The target was a putative ester cyclase from Sphingomonas.

Target sequence: MNLEITYHAYLDYLNSKDLAQLERFVAENVIHNGQSVGLEGYRKMIADDQSDIPDLRFTAELLIADVSNIAARLRFDCHPKRRFRDIDVNGRRVIFHENVFYRFANGKIQEVWSVMDKAEIEKNVAAV

Starting minibinder sequence: MSKKKKIERQEVEIFISKKGVVFKTKATSLDLETGEETVKEDVFEIPPDEDLSEEEGKHLANLYGPFQKKIAEHEGYEFVQTVKVFILDDDEQ

The two are predicted to dock like this:
């Protein structure tokens, strides 16, 4: 299985803003940052971000993979409506990155470890 | 012959156990045009689940170094990395 092709299909899916078929890509018992959030919890996390950021778009700036894992650096260039990750953005433009590791099992995302660079968001907001 | 104007040296300690994988990094960056030096220390933790084996932890650890190198090179740094790996038993955490 080519995880890079699968991952790009996943990002394209997220960018379509339709979360009804998330089970095509994410395991029922998915774990995010050590928490057993499950598919519905994971769906809610993404839906909340989409609601907070109407122009949210996932762009993979860098990606590497092995047989069952992906490490990706995602770049965001967007306008969160109000608060995002406890920062008052209030519609200002922010550019930030997220480094994320994925473990795949049975062709689906089974575990996700994500770190977002909140300092980049803080800098964009402070520059006003 | 390198023409890069920025250098980053990264020291990484990787701790692998049944409780997960922990990456402790210290990055020293030098801008050769301004002489500005910065030091950044970070901890990145991949917490365990019931299905994460020690061997799976080693696979994730093997991705971390190359991923950091890709990031540094993408940002224009000449990059040098030193990695030490520690495999811990259950009683050490």

Every structure and outcome described here was a computed prediction, and none was measured in a laboratory.

The edits F44Y and I46F, applied to the starting design, yielded a looser predicted binder. On the binder's third strand, Phe44 had rested against target Phe101 and Val115, and Ile46 against target Trp113. The candidate could not be placed reliably. An added hydroxyl or a bulkier ring may have suited this hydrophobic patch poorly, and the starting design remained the parent sequence.

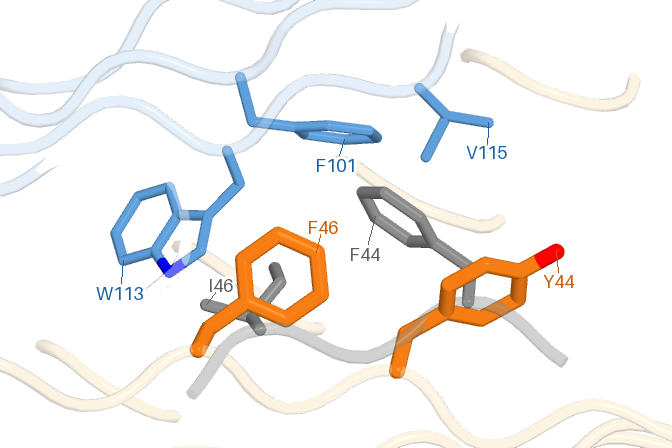
F44Y and I46F, with old side chains in gray, new ones in orange, and target Phe101, Trp113 and Val115 in blue. Dashes in these pictures mark polar contacts in a single prediction; the discussion ignores those that don't recur across predictions.

Predicted affinity following L63I and Y64F decreased relative to the parent sequence. In the binder's helix, Leu63 had met target Ile64, Asp66 and Asn69, while Tyr64 lay against target Phe101. Shifting a branch point and removing a hydroxyl are conservative changes, yet together they left the binding mode uncertain.

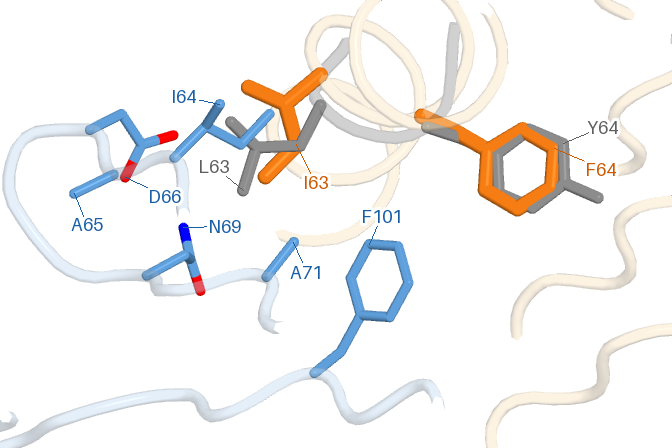
L63I and Y64F, overlaid on the earlier pose near target Ile64, Asp66, Asn69 and Phe101.

Following I46R, L63R and F67L, the binder was expected to hold the target less tightly. Binder Phe67 had covered target Ile64, Ala71, Ala72, Arg73, Asn99 and Phe101. No dependable complex emerged. Charged arginines were plausibly costly where hydrophobic side chains had met target Trp113 and Ile64, but no edit was tested alone.

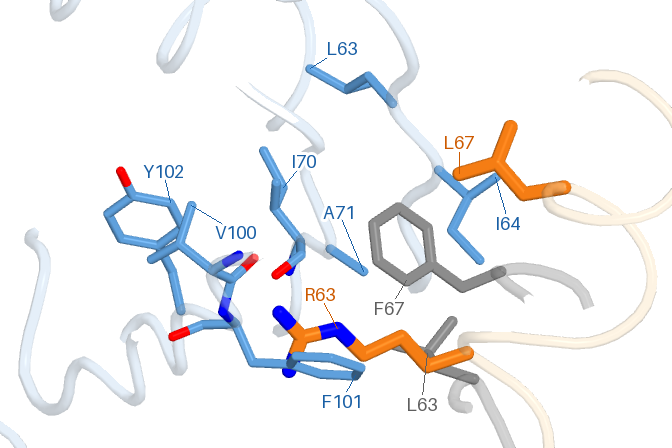
F67L and L63R, overlaid on the earlier pose near target Ile64, Ala71 and Phe101.

L60R with F67L yielded a weaker binder in the prediction. Binder Leu60 had leaned on target Asn69 and Trp113, so this candidate again put a charge in place of a hydrophobic contact. That may have been the difficulty, although its placement was too doubtful to show new contacts.

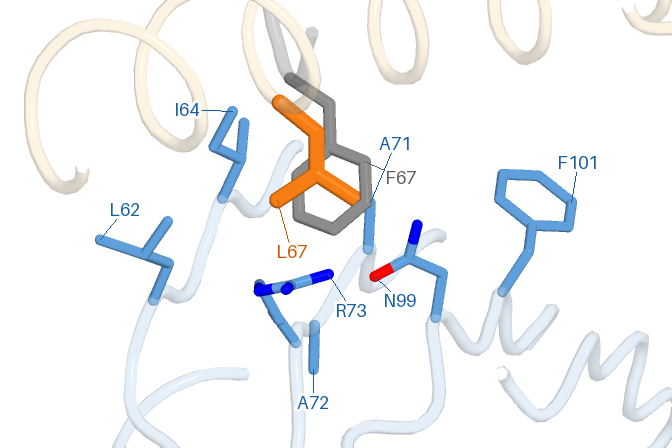
F67L beside target Ile64, Ala71, Asn99 and Phe101.

After D49N, F67M and I71Y, computed affinity fell. Binder Asp49 had touched target Ile31 and sat near the like charge of target Glu111, while binder Ile71 had met target Leu62 and Arg73. Any benefit from removing the charge was perhaps outweighed by reshaping the helix face, but no trustworthy structure was available to check.

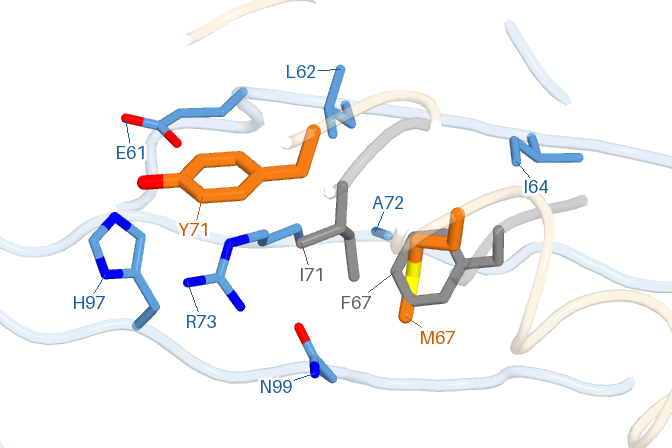
F67M and I71Y near target Leu62, Ile64, Arg73 and Asn99.

With E56A, F67N and H74L, the binder was predicted to bind less tightly. Binder Glu56 had only grazed target Arg103, whereas binder His74 had rested on target Glu61 and Leu62. The new arrangement was unresolved. A small polar asparagine at the largely hydrophobic site of position 67 was one reasonable suspect.

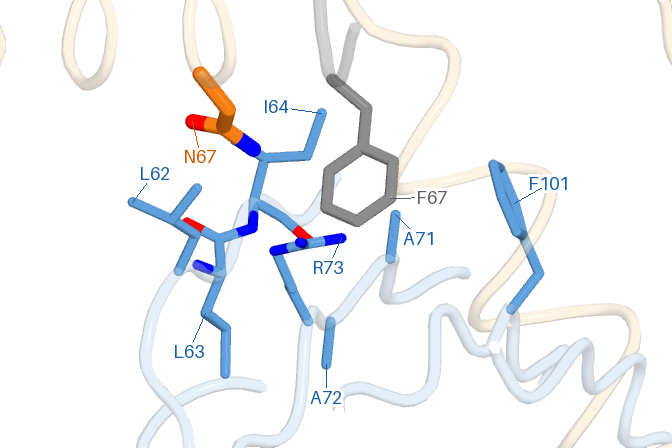
F67N, overlaid on the earlier pose near target Ile64, Ala71 and Phe101.

I46T and I71V, applied to the parent sequence, gave a looser modelled binder. Both edits shortened a binder isoleucine, one facing target Trp113 and the other target Leu62 and Arg73. Loss of hydrophobic surface could explain why the candidate found no convincing fit.

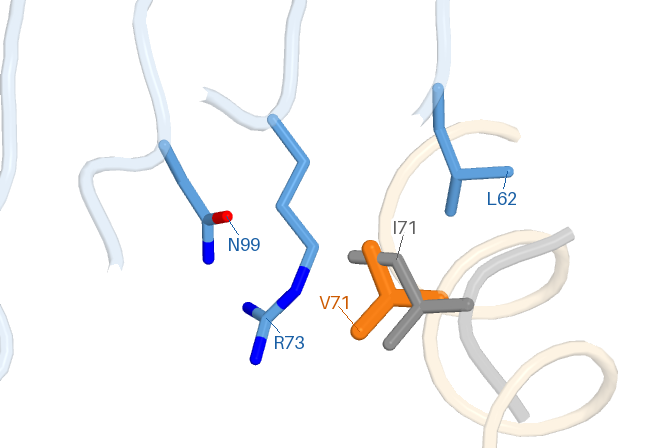
I71V beside target Leu62, Arg73 and Asn99.

Expected affinity following F44S and E56K declined. Serine removed the binder ring that had met target Phe101 and Val115, and lysine put a positive charge at a position bordering target Arg103. Either might have hurt, and the uncertain geometry could not separate them.

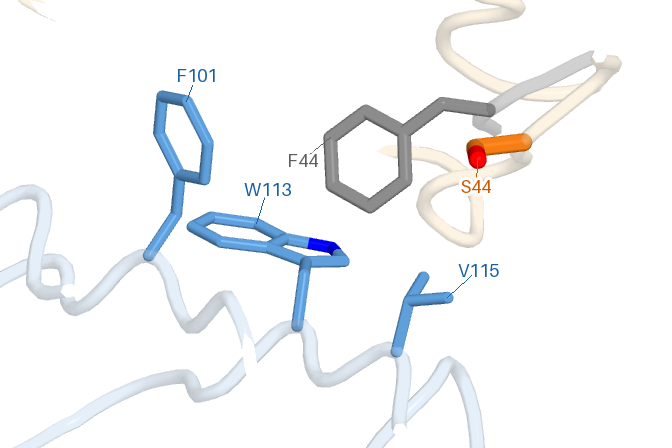
F44S, overlaid on the earlier pose near target Phe101, Trp113 and Val115.

Following F44I, P47L and F67I, the binder was computed to bind more weakly. Binder Pro47 had lain against target Trp113 and made a backbone hydrogen bond to it. Leucine could have loosened that backbone, while the isoleucines offered different shapes from the rings they replaced. No reliable pose supported either explanation over the other.

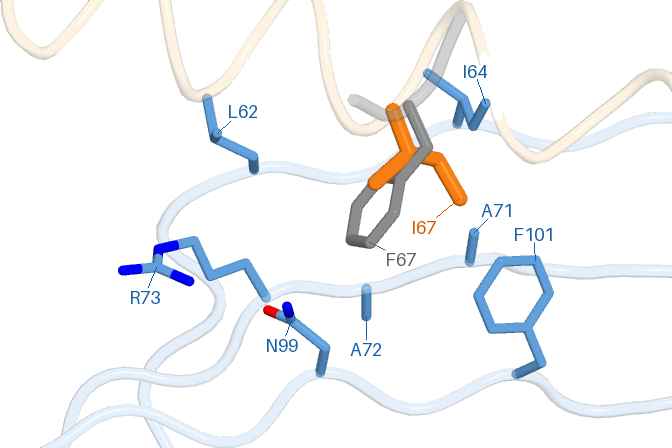
F67I, overlaid on the earlier pose near target Ile64, Ala71, Arg73 and Phe101.

D51G and Y64Q yielded a looser predicted binder. Binder Asp51 had made only glancing contact with target Arg103, while binder Tyr64 had met target Phe101. A more flexible loop or the lost aromatic contact may have left this candidate without a settled position. The parent sequence was still the starting design.

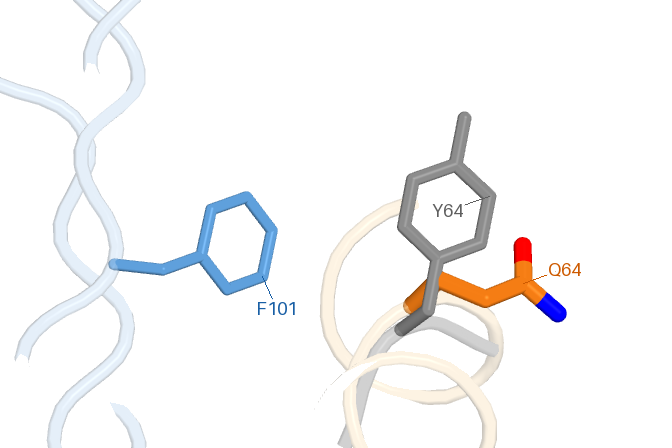
Y64Q beside target Phe101.

Predicted affinity following H59P and F67L increased greatly, and this candidate became the parent sequence. Binder His59 had scarcely reached target Asp66 and Asn69, but Pro59 nestled against target Asn69, Phe101, Tyr102, Arg103 and Glu111. Binder Leu67 kept target Ile64, Ala71, Asn99 and Phe101 while releasing Ala72 and Arg73.

The binder also shifted: its Val21 reached target Trp113, its Ile46 reached target Asn33, and its Pro47 made a backbone hydrogen bond to target Gln35. Binder Phe44 left target Phe101 and Val115, and binder Asp49 escaped the like charge of target Glu111. Proline often disturbs a helix, and here it may have encouraged a better seating. F67L had also appeared in candidates that fared worse, so its companions evidently mattered, but neither edit was isolated.

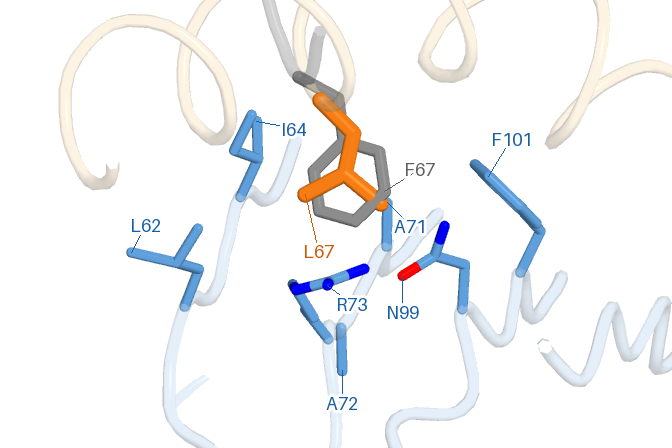
F67L among target Ile64, Ala71, Asn99 and Phe101.

Following L60Y and L63F, the binder was expected to bind far less tightly, and both edits were dropped. Binder Tyr60 kept the leucine's contacts with target Phe101 and Trp113 and added Val115. Binder Phe63 gained target Ile64 and Phe101 but lost Ile70. Elsewhere, binder Val21 and Leu52 came away from target Trp113, and binder Glu55 lost a backbone hydrogen bond to target Arg103. The larger rings seemed to gain local contact at the expense of the surrounding fit.

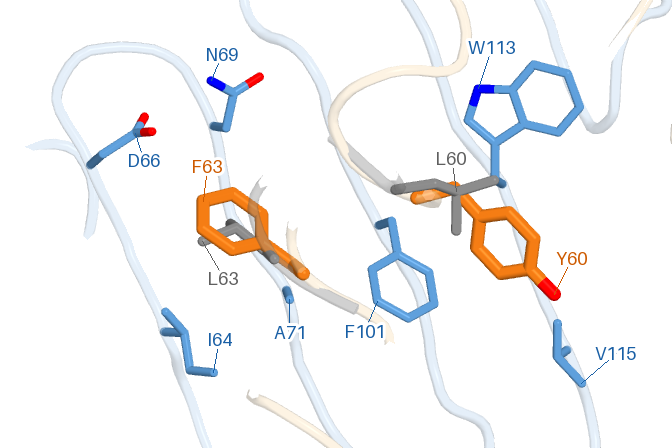
L63F and L60Y near target Ile64, Asn69, Phe101, Trp113 and Val115.

I46M, P66A and E75D yielded a tighter predicted binder, and all were carried forward. Binder Ile46 had touched target Asn33 and Trp113, whereas Met46 spanned target Phe101 and Trp113, a setting suited to a flexible hydrophobic chain. Binder Asp75 formed a salt bridge with target Arg73, though it stayed near the like charge of target Glu61. Binder Ala66, like the proline before it, merely brushed target Ile64, so any contribution probably came through the helix backbone.

The pose moved again. Binder Phe44 returned to target Phe101 and Val115, and binder Pro47 met target Gly34 while losing its bond to Gln35. Binder Val21 and Pro48 left target Trp113 and Gly34, respectively. The gain could not be assigned to one edit.

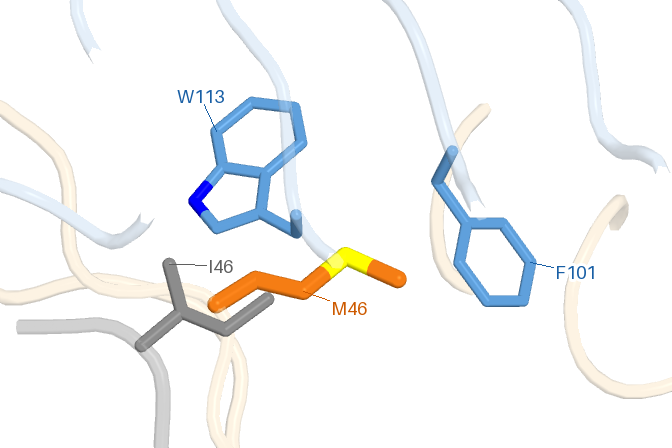
I46M beside target Phe101 and Trp113, with the old binder overlaid on the new pose.

Modelled affinity after F44L and D49E dropped sharply, so the parent sequence was retained. Binder Phe44 had covered target Phe101, Trp113 and Val115, but Leu44 reached only Val115, and binder Leu60 also lost target Asn69. Binder Glu49 touched target Ile31 just as the aspartate had. Lost aromatic packing was therefore the likelier cause, although the longer acidic side chain could have contributed.

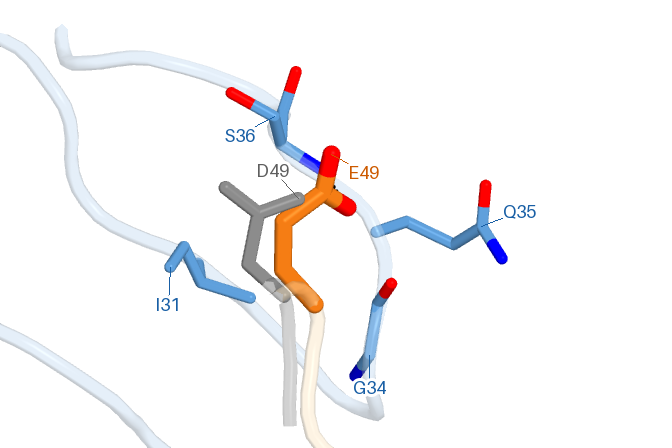
D49E near target Ile31, Gly34, Gln35 and Ser36.

With P48A and D49P, the binder was predicted to bind more tightly, and both edits entered the parent sequence. Binder position 48 stayed peripheral, with proline skimming target Gly34 and Glu111 and alanine only Glu111. Binder Pro49 kept the contact with target Ile31 and added Gly34, while binder Glu50 also reached Ile31. Moving the proline along by one residue may have shaped this loop to match the target's.

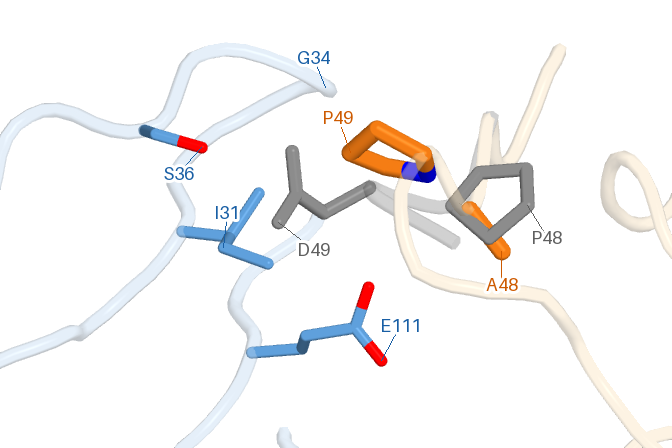
D49P and P48A near target Ile31, Gly34, Ser36 and Glu111.

M46I and I71L yielded a much looser binder in the prediction and were not kept. Binder Met46 had bridged target Phe101 and Trp113, and binder Ile71 had met target Leu62 and Arg73, but their replacements could not be located with confidence. Isoleucine had served at position 46 in earlier parent sequences, so the shifted interface may have come to favor methionine, or position 71 may have needed isoleucine's particular shape.

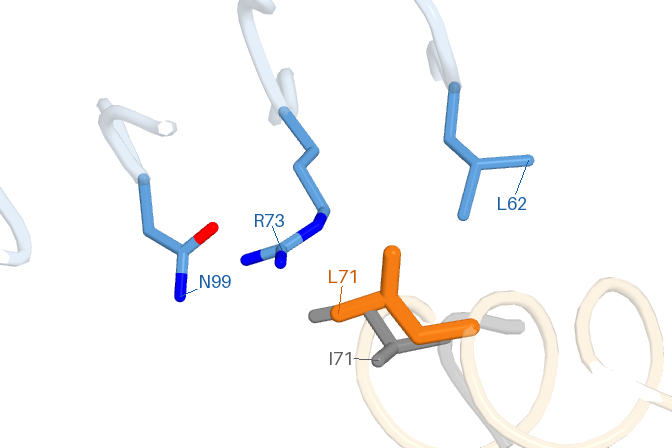
I71L beside target Leu62, Arg73 and Asn99.

The best design overall carried I46M, P48A, D49P, H59P, P66A, F67L and E75D. It was predicted to bind far better than the starting design, with a confidently modelled interface.

Final sequence: MSKKKKIERQEVEIFISKKGVVFKTKATSLDLETGEETVKEDVFEMPAPEDLSEEEGKPLANLYGALQKKIAEHDGYEFVQTVKVFILDDDEQ

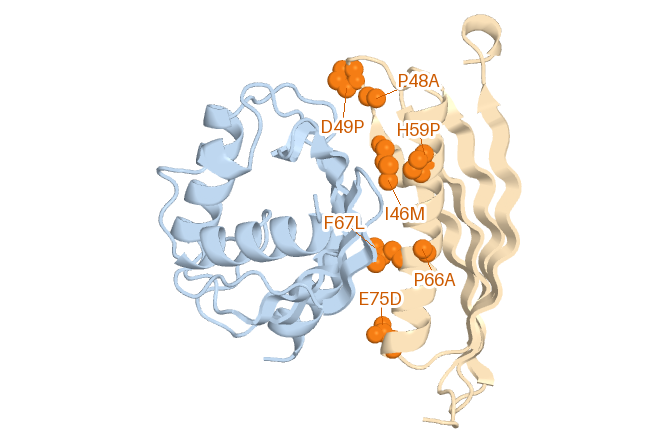
The whole final complex, with the target in pale blue, the binder in pale orange and side chains that differ from the start as orange spheres.

The predictions favored a binder that covered the target's strands with well-fitted hydrophobic side chains. Around target Phe101, Trp113 and Val115, that meant phenylalanine at binder position 44 and flexible methionine at 46, supported by binder Leu60, Tyr64 and the backbone hydrogen bond from Pro47. Around target Ile64 and Ala71, medium-sized leucines served at binder positions 63 and 67. Farther along the helix, binder Lys70 met target Ile64, binder Ile71 and His74 covered target Leu62, and an acidic residue at 75 paired with target Arg73.

Backbone shape appeared to matter too. The favored combinations put proline at binder position 49, beside target Ile31 and Gly34, and alanine at 48 and 66. They also included binder Pro59, although it was no longer among the main contacts in the final complex.

The predictions disfavored candidates with arginine at binder positions 46, 60 or 63, larger rings at 60 and 63 together, or replacements for Phe44, Tyr64 or Ile71, even conservative ones. Because every candidate combined edits, these preferences were inferences from combinations and were less certain for any single position.